Nanobody variants against a bacterial anti-sigma factor antagonist

The target is a bacterial anti-sigma factor antagonist: MDIKVSISDKVARMSLGGRFDFSAHKEFRDTTEQLLLRDEVSELDVDLAAVNYVDSSALGMLLMLRDKARNARREIRLSRCSPPVRQVLDIANFGKLFRIE

The starting nanobody, numbered sequentially along its chain, is: EVQLVESGGGLVQPGGSLRLSCAASRFGYNFLFLYWVRQAPGKGLEWVSEILSFTGDTKYPDSVKGRFTISRDNAKNTLYLQMNSLRPEDTAVYYCAARGLGLDGGKYSLGSEYRGQGTLVTVSS

All structures and effects described here come from computational prediction, and none has been measured.

Design 1. Mutating binder tyrosine 29 to phenylalanine in CDR1 is predicted to weaken binding. Tyr29 rests against target Gly60 and Leu63, and its backbone hydrogen-bonds to target Ser56. Phenylalanine lacks only the hydroxyl, which suggests that this polar group helps, but the variant has no reliable pose to show how.

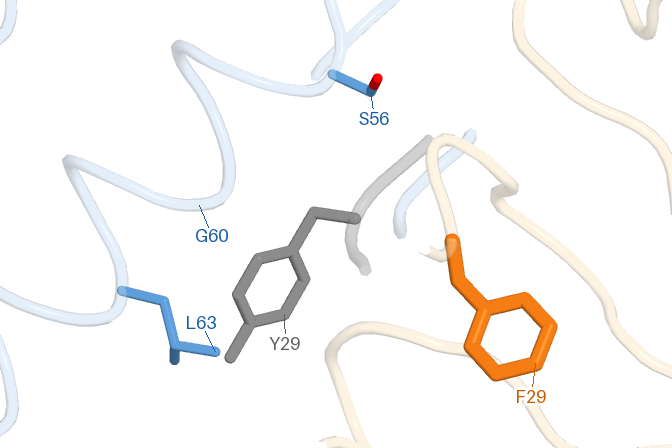
Tyrosine 29 to phenylalanine, laid onto the earlier pose near target Ser56, Gly60 and Leu63, with the old side chain gray, the new one orange and target residues blue. Only one of the repeated predictions is pictured each time, with dashes for its possible hydrogen bonds; the discussion ignores those that don't recur across predictions.

Design 2. Changing leucine 52 to asparagine in CDR2 is predicted to be beneficial. Leucine only grazes target Asn93, whereas the asparagine hydrogen-bonds to the backbone of target Ala92. An amide probably suits this exposed backbone better than a hydrocarbon does. This design becomes the running best.

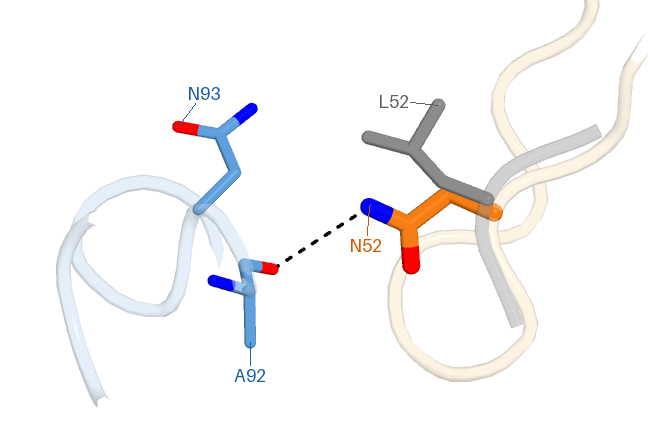
Leucine 52 to asparagine, beside target Ala92 and Asn93.

Design 3. With glycine 102 changed to tyrosine in CDR3, the binder ranks worse. Glycine has no stable contact, and the new ring reaches target Tyr53 and Asp55. Some contacts form elsewhere, but binder Tyr29 loses its hydrogen bond to target Ser56, and binder Leu101 leaves target Asp55. Accommodating the ring may cost more than it returns.

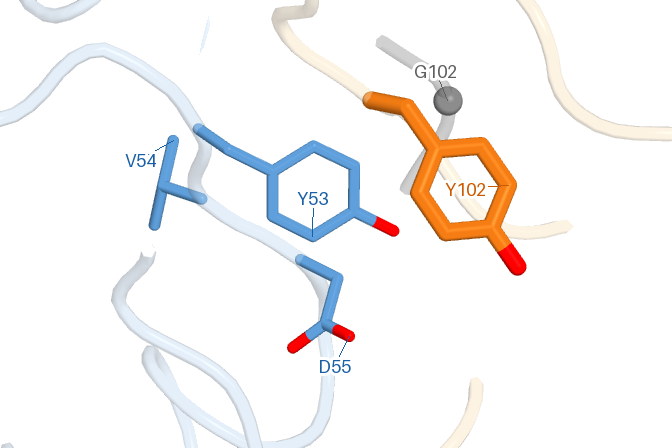
Glycine 102 to tyrosine near target Tyr53, Val54 and Asp55, with the old binder laid onto the new pose.

Design 4. Mutating serine 109 to phenylalanine in CDR3 reduces predicted binding. Serine lightly brushes target Ile91, while the larger ring finds no lasting partner. Binder Tyr29 also loses its bond to target Ser56, so the harm may be indirect.

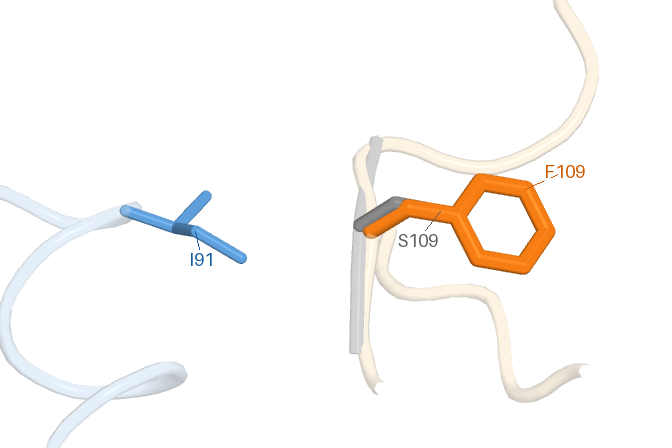
Serine 109 to phenylalanine, near target Ile91.

Design 5. The CDR2 mutation of threonine 55 to valine is predicted to be neutral. Both side chains lie against target Asn93 and Leu97. Valine adds contact with target Lys96 as binder Asp57 loses its packing there. The similar shapes seem interchangeable, and threonine stays.

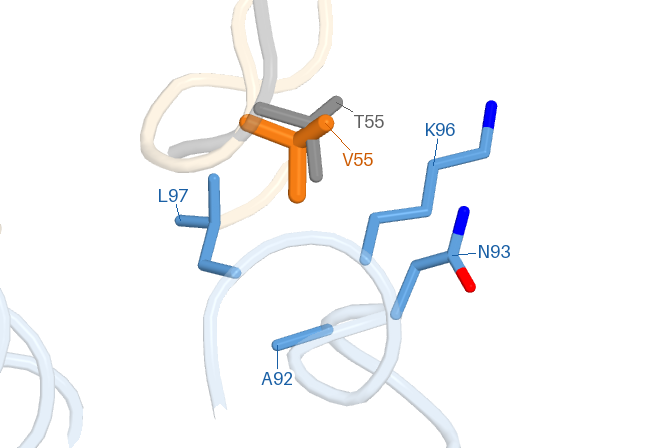
Threonine 55 to valine, among target Asn93, Lys96 and Leu97.

Design 6. Changing tyrosine 108 to threonine in CDR3 is predicted to be strongly deleterious. Tyrosine covers target Pro84, Gln87 and Val88 and hydrogen-bonds to the backbone of target Val54, while its own backbone bonds to Gln87. Threonine offers just a hydrogen bond to Gln87. The lost nonpolar contact is a likely cause, though contacts also shift elsewhere.

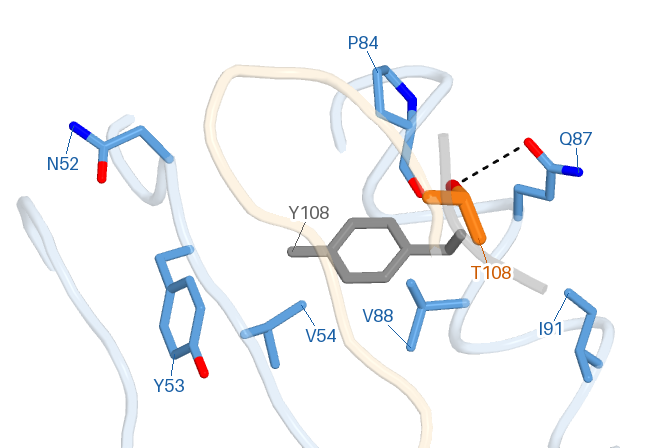
Tyrosine 108 to threonine, with target Val54, Pro84, Gln87 and Val88.

Design 7. The mutation of tyrosine 108 to proline improves predicted binding. Proline gives up the tyrosine's hydrogen bonds and nestles against Gln87, Val88 and Ile91 on a target helix, where its compact, rigid ring may fit well. CDR1 contacts change too: Tyr29 reaches target Met64 but loses its bond to target Ser56, Asn30 bonds to target Ser57, and Leu32 meets target Ala92. Most of these shifts also accompany threonine, which points to proline itself as the source of the gain. Pro108 joins Asn52 in the running best.

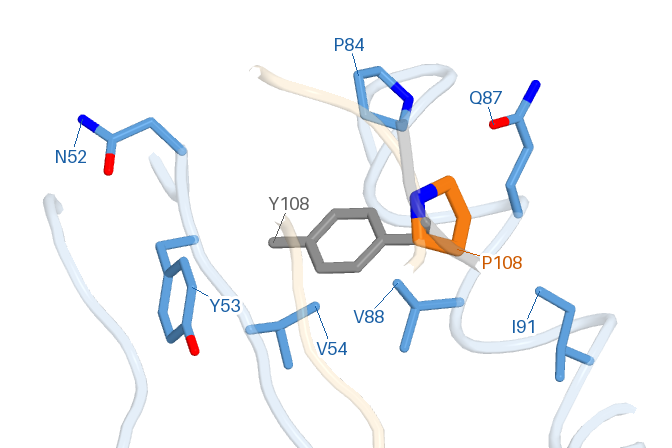
Tyrosine 108 to proline, with target Val54, Pro84, Gln87, Val88 and Ile91.

Design 8. On this new background, changing glycine 102 to tyrosine leaves predicted binding unchanged. Glycine skims target Tyr53, Val54, Asp55 and Val88. Tyrosine leans on Asp55, and binder Leu103 gains a backbone-to-backbone hydrogen bond with Val54. The contrast with design 3 shows that a mutation's effect can depend on the surrounding sequence. Glycine is retained.

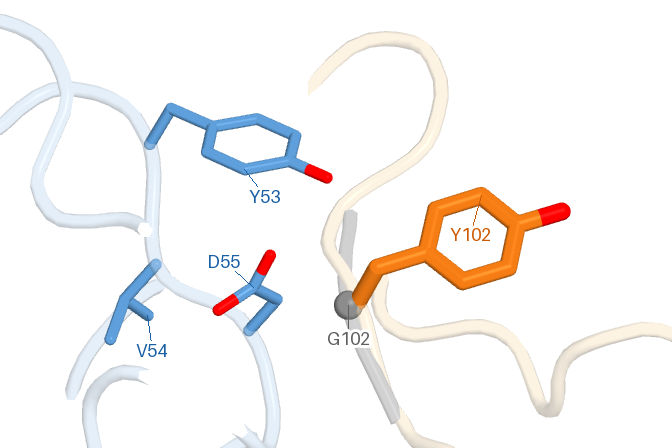
Glycine 102 to tyrosine, beside target Tyr53, Val54 and Asp55.

Design 9. Mutating binder proline 108 to histidine is predicted to weaken binding greatly. The variant cannot be placed reliably, so its contacts are unknown. A polar aromatic ring may be a poor substitute for proline against target Val88 and Ile91.

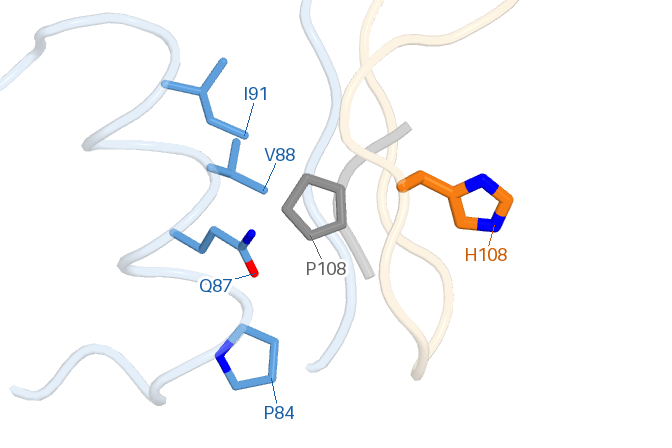
Proline 108 to histidine, near target Pro84, Gln87, Val88 and Ile91.

Design 10. In CDR2, phenylalanine 54 to methionine is predicted to be neutral. The ring occupies a largely hydrophobic patch formed by target Ser56, Leu59, Gly60, Leu63 and Phe94. Methionine reaches all but Gly60, and binder Phe33 gains contact with target Ile91. A large nonpolar side chain apparently serves here without being aromatic. The running best keeps phenylalanine.

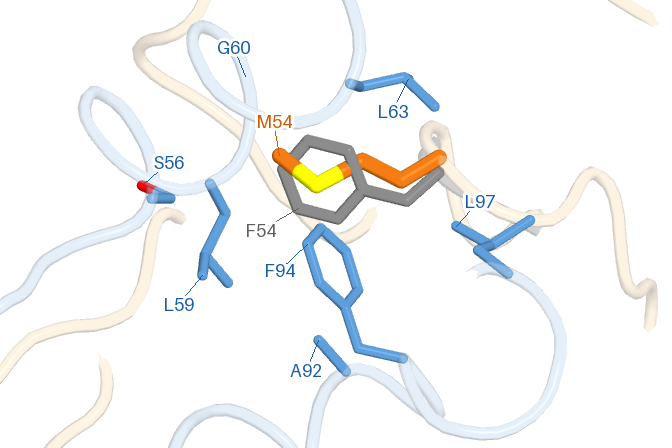
Phenylalanine 54 to methionine, among target Ser56, Leu59, Leu63 and Phe94.

Design 11. With phenylalanine 54 changed to glycine, the nanobody is predicted to bind more weakly. Only faint contact with target Leu63 and Leu97 remains at this position. Binder Leu101 picks up target Leu59 and Ala92, but that seems not to compensate for the missing hydrophobic bulk.

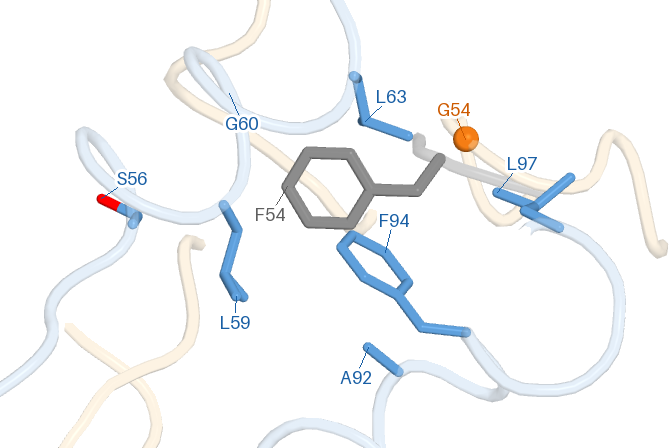
Phenylalanine 54 to glycine, among target Leu59, Leu63, Phe94 and Leu97.

Design 12. Changing binder tyrosine 29 to asparagine leaves predicted binding about the same. Tyrosine lies across target Gly60, Leu63 and Met64, whereas asparagine merely brushes target Ser57. The ring's contacts therefore look dispensable, a reminder that a visible contact need not contribute much. Tyrosine stays.

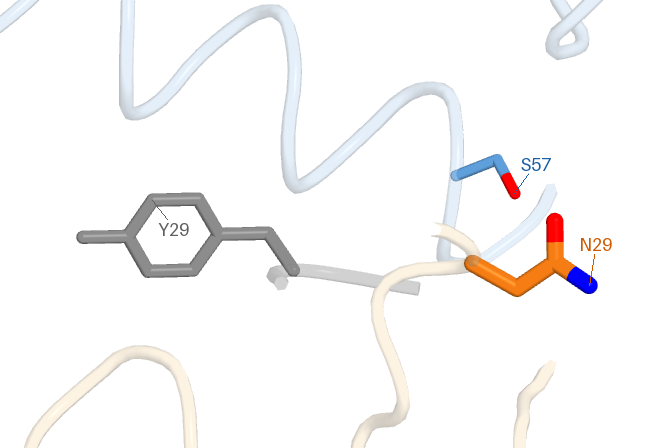
Tyrosine 29 to asparagine near target Ser57, with the old binder laid onto the new pose.

Design 13. When binder proline 108 is mutated to leucine, the design ranks far worse. No trustworthy pose emerges. Leucine is chemically compatible with target Val88 and Ile91, so hydrophobicity alone seems insufficient, and proline's shape or its restraint on the loop may matter.

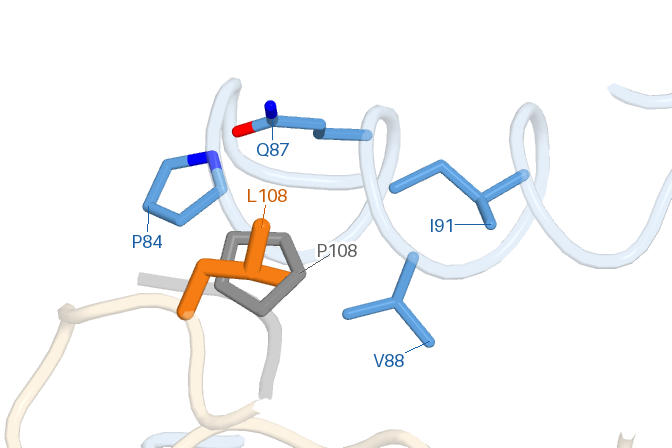
Proline 108 to leucine, near target Pro84, Gln87, Val88 and Ile91.

Design 14. The CDR3 mutation of leucine 101 to lysine sharply reduces predicted binding. Leucine's backbone hydrogen-bonds to target Ser56 while its side chain presses against target Val88 and Ile91. The lysine variant's placement is uncertain, but burying a charge against those nonpolar residues would probably be costly.

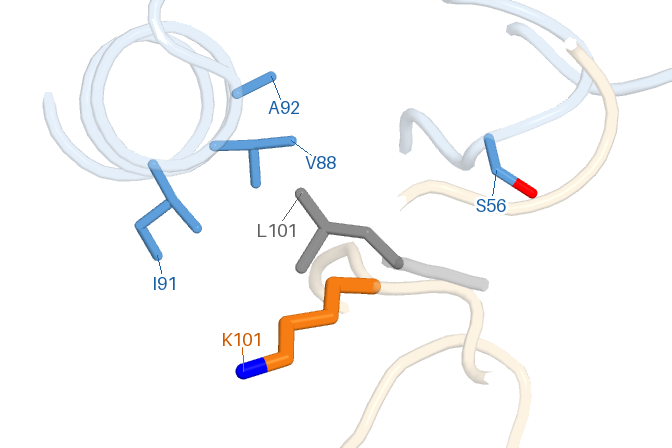
Leucine 101 to lysine, with target Ser56, Val88, Ile91 and Ala92.

Design 15. Changing binder proline 108 to glutamate is predicted to be highly deleterious. There is no dependable pose to inspect. Plausibly, glutamate both loosens the loop and brings a charge to the surface that proline covers on target Val88 and Ile91.

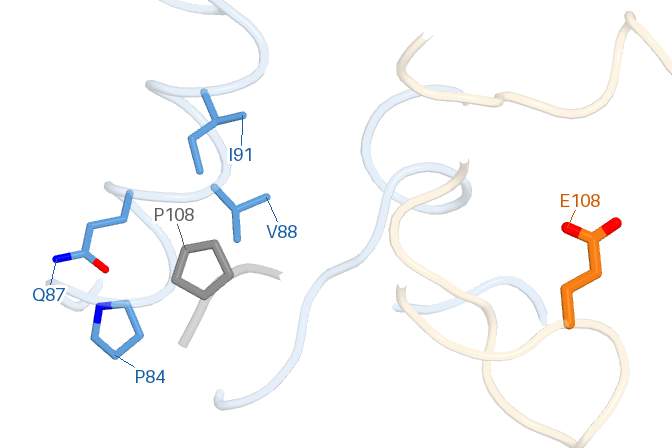
Proline 108 to glutamate, laid onto the earlier pose near target Gln87, Val88 and Ile91.

Design 16. Mutating phenylalanine 31 to asparagine in CDR1 is predicted to weaken binding severely. Phenylalanine has only glancing contact with target Ser56, and asparagine has no consistent partner, so direct contacts do not explain the size of the loss. The ring may support the loop's shape: without it, binder Tyr29 gains target Phe22 and Ser57, and binder Phe54 loses target Ser56.

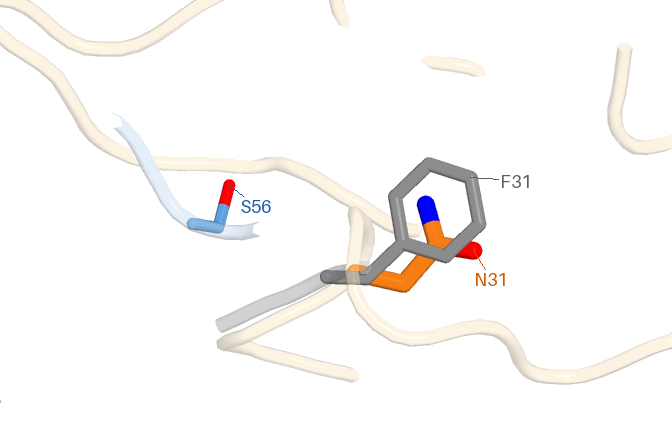
Phenylalanine 31 to asparagine, near target Ser56.

Design 17. Changing asparagine 30 to methionine in CDR1 has a neutral predicted effect. The side-chain hydrogen bond to target Ser57 disappears, while the backbone bond to target Ser56 persists. The side-chain bond thus appears to add little. Asparagine is kept.

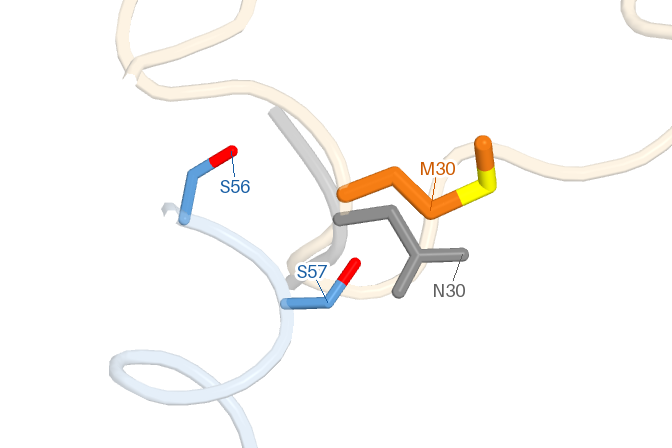
Asparagine 30 to methionine, beside target Ser56 and Ser57.

Design 18. Tyrosine 29 to phenylalanine, now in the binder carrying Asn52 and Pro108, again ranks worse. Phenylalanine keeps contact with target Gly60 but loses target Leu63 and Met64. That alone cannot explain the result, since asparagine loses them without penalty. A polar group, which tyrosine and asparagine share, may be what this position prefers.

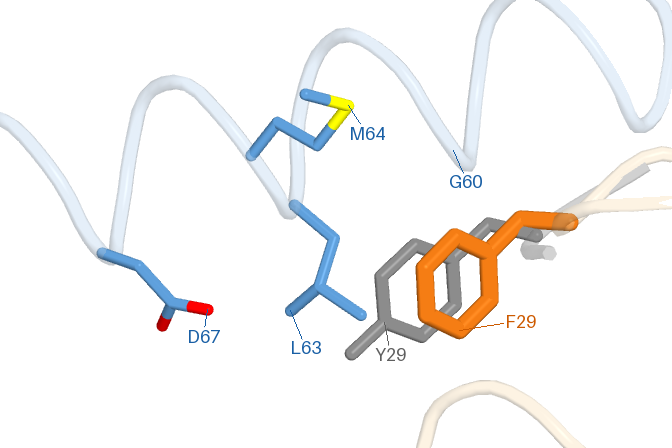
Tyrosine 29 to phenylalanine, with target Gly60, Leu63, Met64 and Asp67.

Design 19. With leucine 32 mutated to alanine in CDR1, the nanobody is predicted to bind much more tightly. Leucine touches target Ala92, while alanine just grazes target Ser56. Meanwhile, binder Phe33 gains contact with target Ile91, and binder Leu101 with target Ala92. Removing bulk may let these neighbors settle against the helix. The mutation is carried forward.

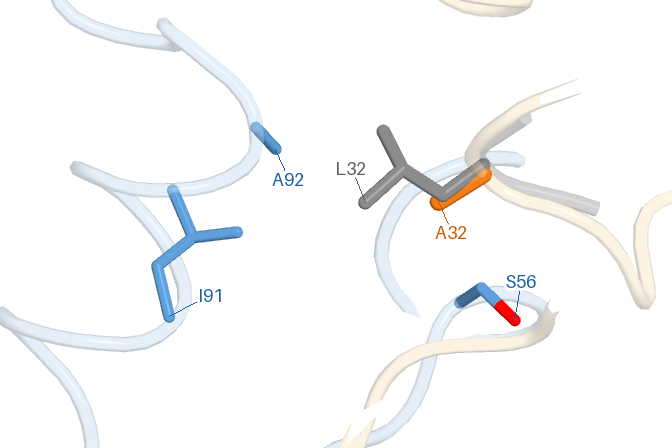
Leucine 32 to alanine, near target Ser56, Ile91 and Ala92.

The overall best is design 19, which combines leucine 32 to alanine, leucine 52 to asparagine and tyrosine 108 to proline. It ranks far better than the start, and its interface is predicted with confidence.

Its sequence is: EVQLVESGGGLVQPGGSLRLSCAASRFGYNFAFLYWVRQAPGKGLEWVSEINSFTGDTKYPDSVKGRFTISRDNAKNTLYLQMNSLRPEDTAVYYCAARGLGLDGGKPSLGSEYRGQGTLVTVSS

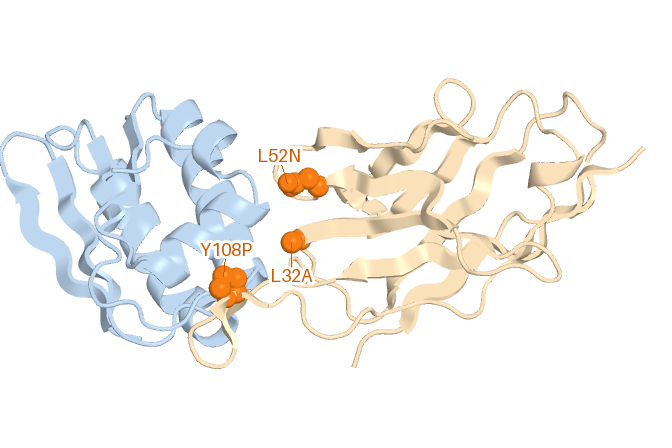
The final complex, with the target pale blue, the binder pale orange and side chains that differ from the start as orange spheres.

The predictions favor a binder that covers two hydrophobic areas of this target. Binder Leu101 and Pro108, joined by Phe33 and Leu103, cover the area around target Val88 and Ile91. Leucine is much preferred to lysine at 101, and proline is the best residue tried at 108, followed by tyrosine. The other area, around target Leu59, Leu63 and Phe94, calls for a large nonpolar side chain at binder position 54, either phenylalanine or methionine.

Polar contacts border these areas. The predictions favor asparagine at binder position 52, bonded to the backbone of target Ala92. The backbones of binder residues 30 and 101 hold target Ser56, and binder Asp57 forms a salt bridge with target Lys96, though its value is untested. In CDR1, the preference is for a small alanine at 32, phenylalanine at 31 and a side chain with a polar group at 29. Binder positions 30 and 55 tolerate methionine and valine, respectively.

The binder changes to avoid are a charge at 101 or 108, threonine, histidine or leucine at 108, asparagine at 31, glycine at 54 and phenylalanine at 29. Adding an aromatic ring at 102 or 109 brings no predicted gain and can weaken predicted binding.